Q: The target is a bacterial GIY-YIG nuclease family protein: MVWCLYVVRTIDRHLYAGVSTDVERRFAEHLRQGPKAARYLRAHQPAALVFSQEIGSRSLALKVEYRFKQLTRPQKERIVRAGQLCFDEESGRIEVPMC

The starting design is a 94-residue minibinder: SLFFEGKLRVFEVMDEYPEVYGPHDDLFDDLFDALEYILFGPEGGRSDEELKAVSAAEYRAFVDELIAILEAKDPEEALRYFEAFVDYAARLAQ

Where do they meet?

A: The binder's first two helices cover a site where the target mixes basic residues, including Arg26, Arg39, Arg58 and Lys69, with nonpolar and aromatic ones, including Trp3, Tyr40, Leu62 and Tyr66. All structures and binding effects here are computed predictions, not measurements. Each design edits the baseline, meaning the best binder so far.

Q: Binder Phe4 rests against target Leu62, Lys63 and Tyr66. What does Phe4Tyr do?

A: The design ranks worse. Tyrosine keeps the same partners, so the contacts don't explain the loss, though its hydroxyl may be costly to bury.

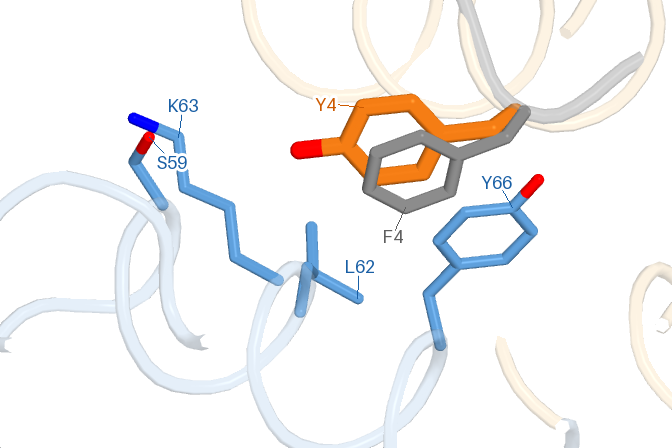
Phe4Tyr, with the old side chain gray, the new one orange, and target Ser59, Leu62, Lys63 and Tyr66 blue. In every panel, a dashed line is a polar contact in that particular model; a bond that most other predictions lack is treated as absent in the text.

Q: Binder Lys7 forms a salt bridge with target Glu65, close to the like charge of target Lys69. What about Lys7Leu?

A: Predicted affinity is lower. Leucine touches target Leu62 instead, and binder Asp25 loses contact with target Trp3. The new packing probably doesn't repay the lost bridge.

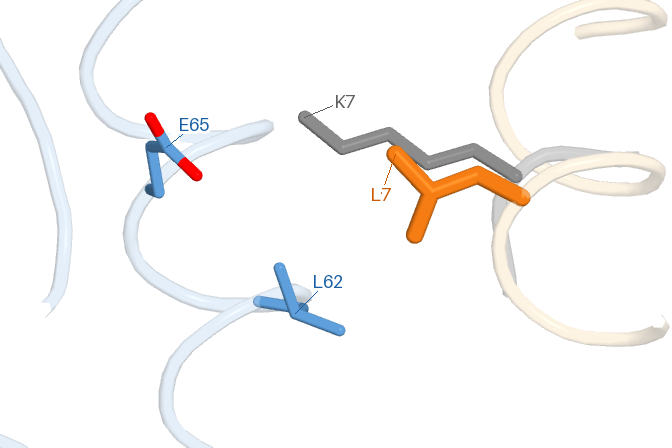
Lys7Leu beside target Leu62 and Glu65.

Q: Binder Asp29 sits near target Glu65, another acid, while binder Ala84 has no stable target partner. How does Asp29Ser with Ala84Glu fare?

A: It ranks about level, so the baseline stays. Neither new residue engages the target, and binder Asp25 and Ala34 lose their packing against target Trp3 and Arg39, respectively. That may offset any relief from repulsion.

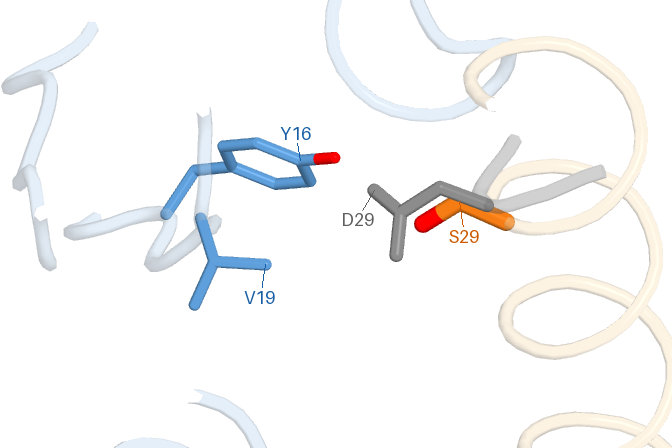
Asp29Ser near target Tyr16 and Val19.

Q: Suppose Lys7Arg changes the partner of target Glu65, and Ala72Glu changes a position off the interface?

A: The predicted effect is negative. Arginine keeps the bridge and stays near target Lys69, and binder Glu72 makes no lasting contact. The contacts offer no explanation, and neither edit can be singled out.

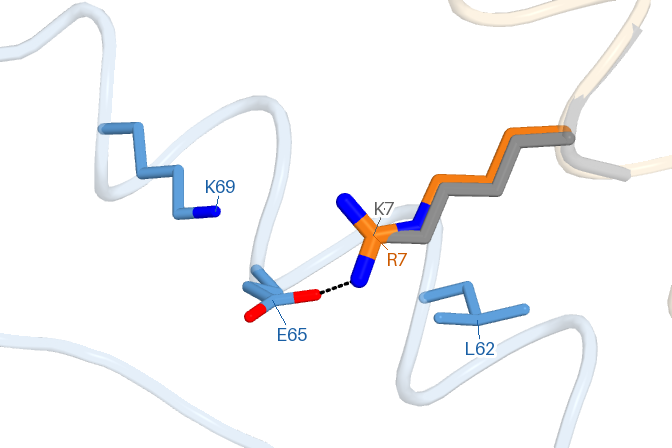
Lys7Arg with target Leu62, Glu65 and Lys69.

Q: Binder Asp25 touches target Trp3 and pairs with target Arg58, while binder Glu36 pairs with target Lys69. What happens with Asp25Ala and Glu36Arg?

A: There is a large predicted loss. The binder can't be placed reliably, so its new contacts are unknown. Removing both acids and putting a positive charge near target Lys69 may be responsible.

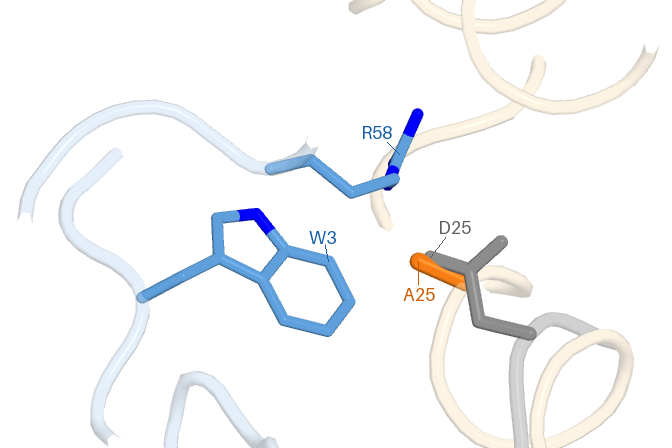
Asp25Ala with target Trp3 and Arg58.

Q: And Lys52Arg, at a binder loop position with no persistent target contact?

A: The ranking is essentially unchanged, and the edit isn't kept. Arginine finds no partner either, which fits a conservative swap away from the site.

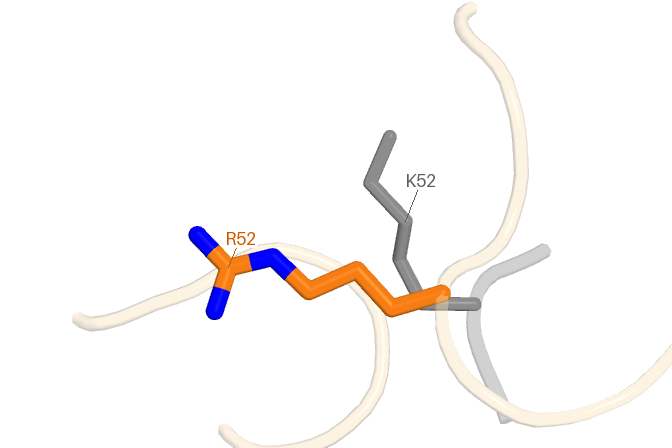
Lys52Arg, with no target residue near enough to show.

Q: What if Asp25Tyr replaces the acid beside target Trp3 and Arg58, with Ala84Arg outside the interface?

A: The pair is expected to hurt. Tyrosine lies against both target residues without a salt bridge, and binder Arg84 stays unengaged. Binder Ser1 gains a hydrogen bond to target Tyr66, while binder Asp15 stops packing against target Arg58. The ring may fit awkwardly, though this design doesn't isolate it.

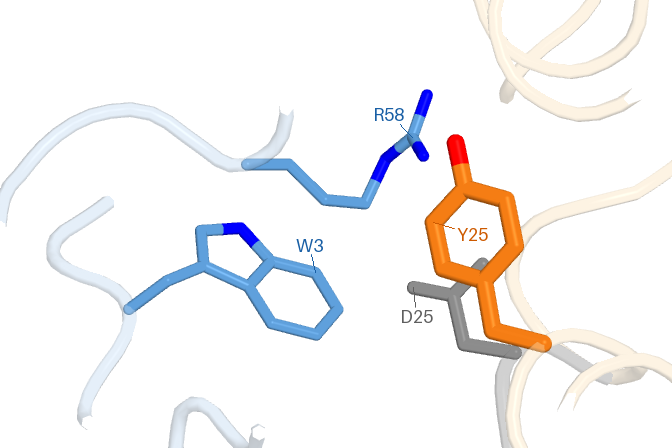
Asp25Tyr beside target Trp3 and Arg58.

Q: Binder Asp26 forms salt bridges with target Arg25 and Arg26, near target Glu29. How does Asp26Gly compare?

A: It ranks worse. Glycine loses those contacts, and binder Asp30 comes away from target Ala38. The missing bridges are a likely cause, and glycine may also loosen the second helix.

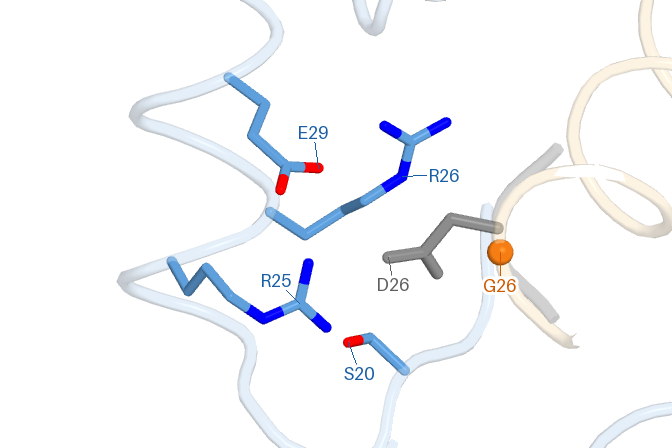
Asp26Gly with target Ser20, Arg25, Arg26 and Glu29.

Q: Binder Asp15 lies against target Arg58 and pairs with its charge. What does Asp15Ser give?

A: It gives a predicted loss. Serine hydrogen-bonds to that arginine, and binder Asp25 loses touch with target Trp3. A neutral hydroxyl probably holds the arginine less well than a carboxylate does.

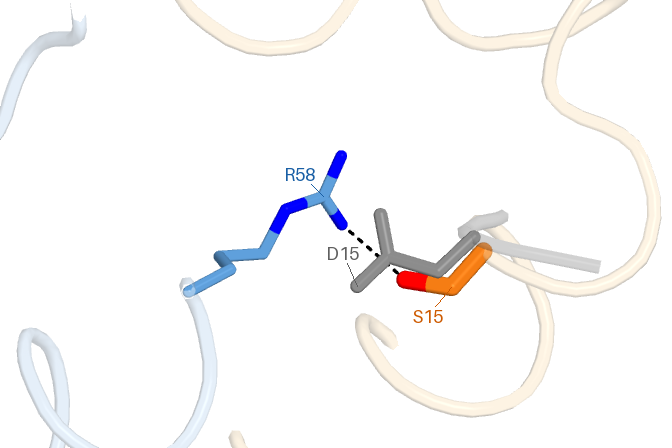
Asp15Ser beside target Arg58.

Q: Binder Leu8 contacts target Leu62, and binder Leu31 just grazes target Arg39. What about Leu8Val with Leu31Arg?

A: Together they lower predicted affinity. Neither new residue holds a target contact, and binder Asp30 leaves target Ala38. Valine may be too short, or the new arginine may be repelled by target Arg39.

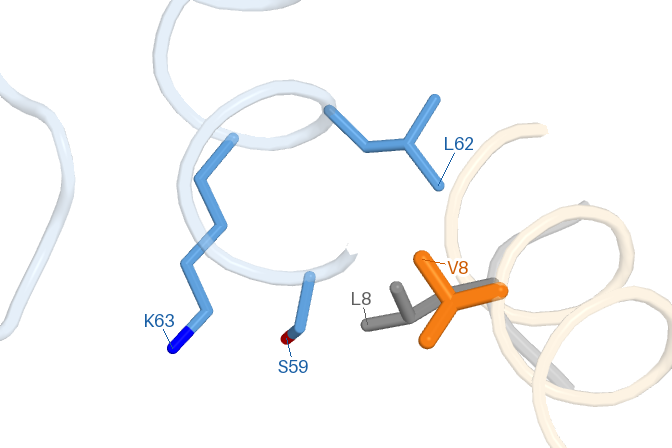
Leu8Val near target Ser59, Leu62 and Lys63.

Q: Binder Ala34 sits against target Arg39. How does Ala34Trp fare?

A: It ranks better and becomes the baseline. Tryptophan touches target Tyr40 as well as Arg39. Its broad ring probably covers surface that a methyl group can't reach, and such rings generally suit arginine and aromatic neighbors.

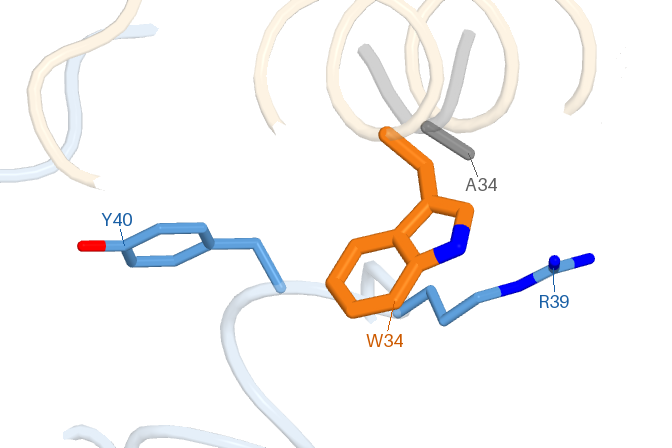
Ala34Trp with target Arg39 and Tyr40.

Q: In this baseline, binder Asp29 only brushes target Val19 and Leu62, and binder Glu16 has no regular target partner. What do Glu16Arg and Asp29Leu do?

A: Their predicted effect is positive, and both join Ala34Trp in the baseline. Leucine settles against target Trp3 and Val19, while the arginine makes no stable contact. Binder Leu8 and Asp15 lose packing against target Ser59 and Arg58, respectively. Replacing an acid with a hydrophobic side chain on a nonpolar patch plausibly helps, but neither edit appears alone, so the credit belongs to the pair.

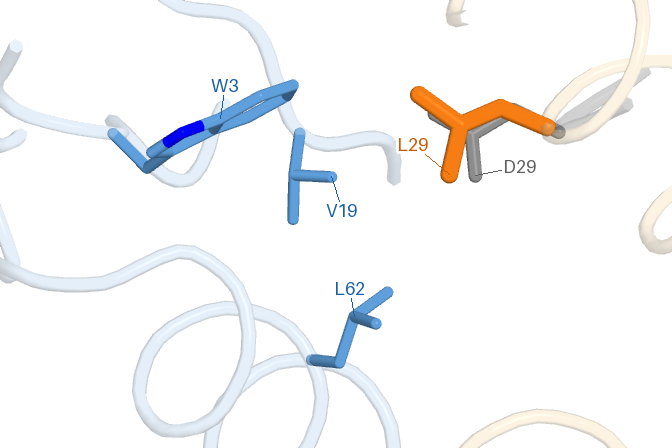
Asp29Leu among target Trp3, Val19 and Leu62.

Q: Binder Asp25 now has just its bridge to target Arg58, and binder His24 doesn't engage the target. What about His24Tyr with Asp25Tyr?

A: Predicted affinity is far lower. The bridge disappears, and neither tyrosine finds a lasting partner. Adjacent bulky rings may disturb how this end of the helix sits.

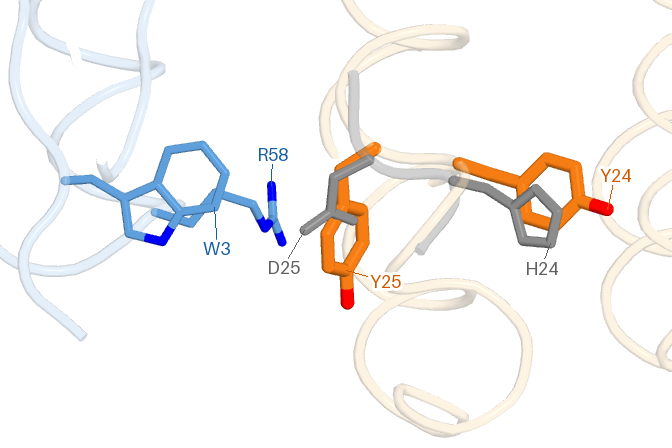
His24Tyr and Asp25Tyr near target Trp3 and Arg58.

Q: And Asp25Tyr alone, replacing that same partner of target Arg58?

A: It ranks worse than the baseline, though less severely. The ring only skims target Trp3, apparently a poor exchange for the bridge. The comparison suggests that His24Tyr adds to the previous loss.

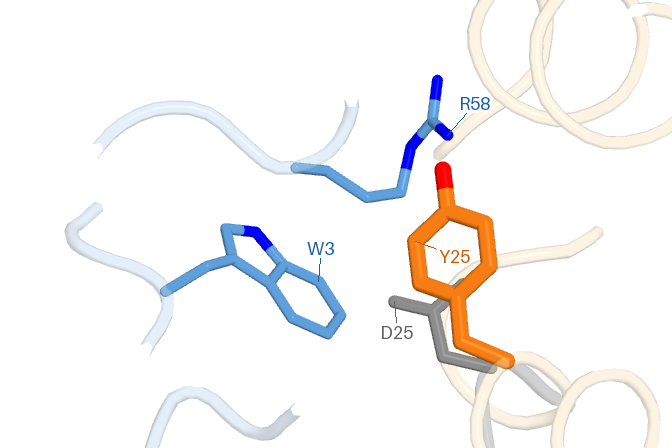
Asp25Tyr alone, with target Trp3 and Arg58.

Q: What if the acid bridging to target Arg58 changes through Asp25Val?

A: The predicted effect is roughly neutral, and the baseline keeps aspartate. Valine nestles against target Trp3, so compact nonpolar packing seems able to stand in for the bridge.

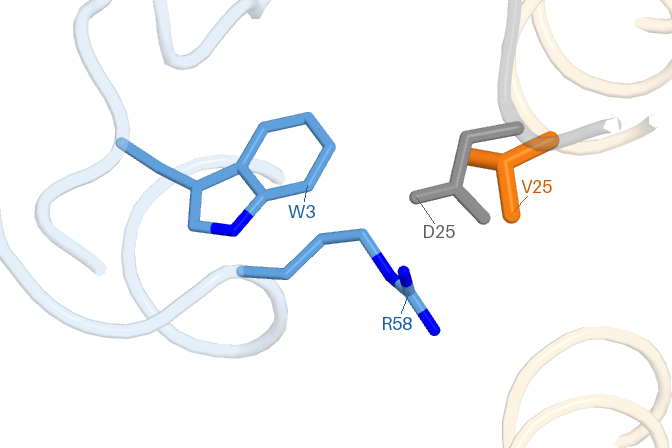
Asp25Val beside target Trp3 and Arg58.

Q: How does Asp25Tyr at that bridge fare alongside Leu27Thr, at a position without a stable target contact?

A: This combination is expected to hurt. Tyrosine contacts target Trp3 and Arg58, while threonine stays unengaged. Binder Tyr37 gains packing and a hydrogen bond with target His44, and binder Pro42 meets target His14. These additions apparently don't cover the cost, which may include poorer packing within the binder.

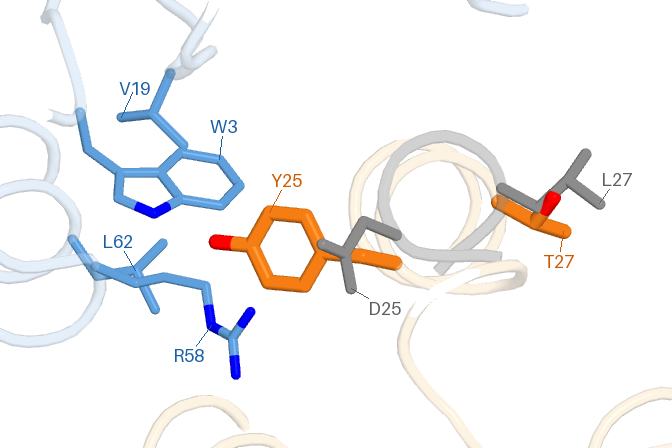
Asp25Tyr and Leu27Thr with target Trp3, Val19, Arg58 and Leu62.

Q: Binder Leu29 rests on target Trp3 and Val19. What does Leu29Phe do?

A: The predicted loss is large. Phenylalanine keeps those partners, but binder Leu8 loses target Leu62. The larger, stiffer ring may crowd the patch and displace the first helix.

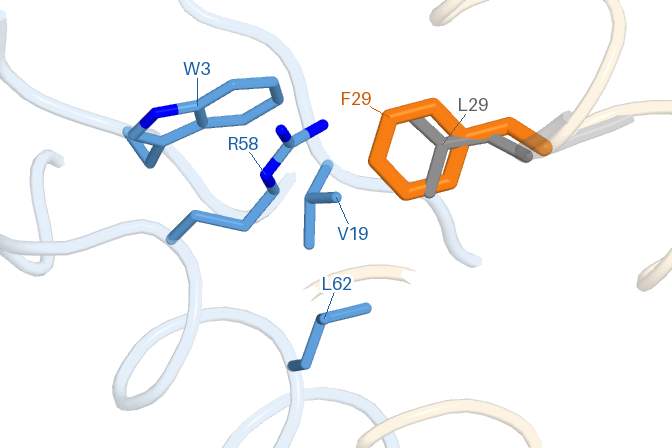
Leu29Phe among target Trp3, Val19, Arg58 and Leu62.

Q: Which design is best overall?

A: The one carrying Glu16Arg, Asp29Leu and Ala34Trp: SLFFEGKLRVFEVMDRYPEVYGPHDDLFLDLFDWLEYILFGPEGGRSDEELKAVSAAEYRAFVDELIAILEAKDPEEALRYFEAFVDYAARLAQ

It ranks far better than the start, and its interface is predicted with confidence.

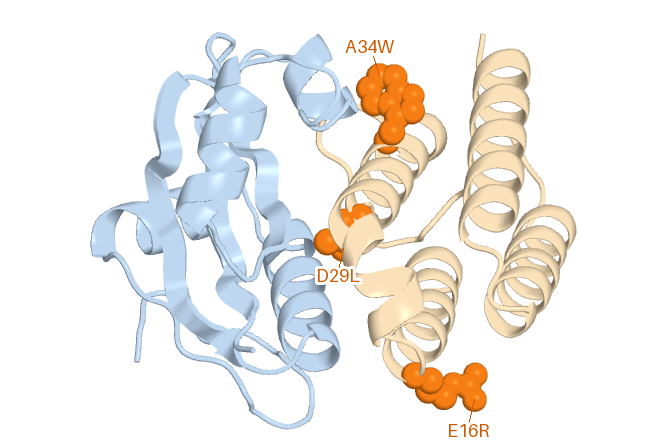
The final complex, with the target pale blue, the binder pale orange, and the side chains from Glu16Arg, Asp29Leu and Ala34Trp as orange spheres.

Q: So what does this target want from a binder?

A: The predictions favor nonpolar packing bordered by acids. On the binder's first helix, Phe4, Leu8 and Phe11 gather around target Leu62, while binder Lys7 pairs with target Glu65. On the second, the favored residues are tryptophan at 34, against target Arg39 and Tyr40, and probably leucine at 29, against target Trp3 and Val19. Binder Tyr37 also covers target Tyr40.

Acids are favored at binder position 15, facing target Arg58, and at 26, facing target Arg25 and Arg26. The final model also pairs binder Asp30 with target Arg26, binder Asp33 and Glu36 with target Lys69, and binder Glu83 with target Arg39, though no design isolates their value. Binder position 25 accepts aspartate or valine.

The predictions argue against giving the binder tyrosine at 4 or 25, leucine at 7, serine at 15, glycine at 26 and especially phenylalanine at 29. Extra bulk is expected to help only where the site seems to have room for it.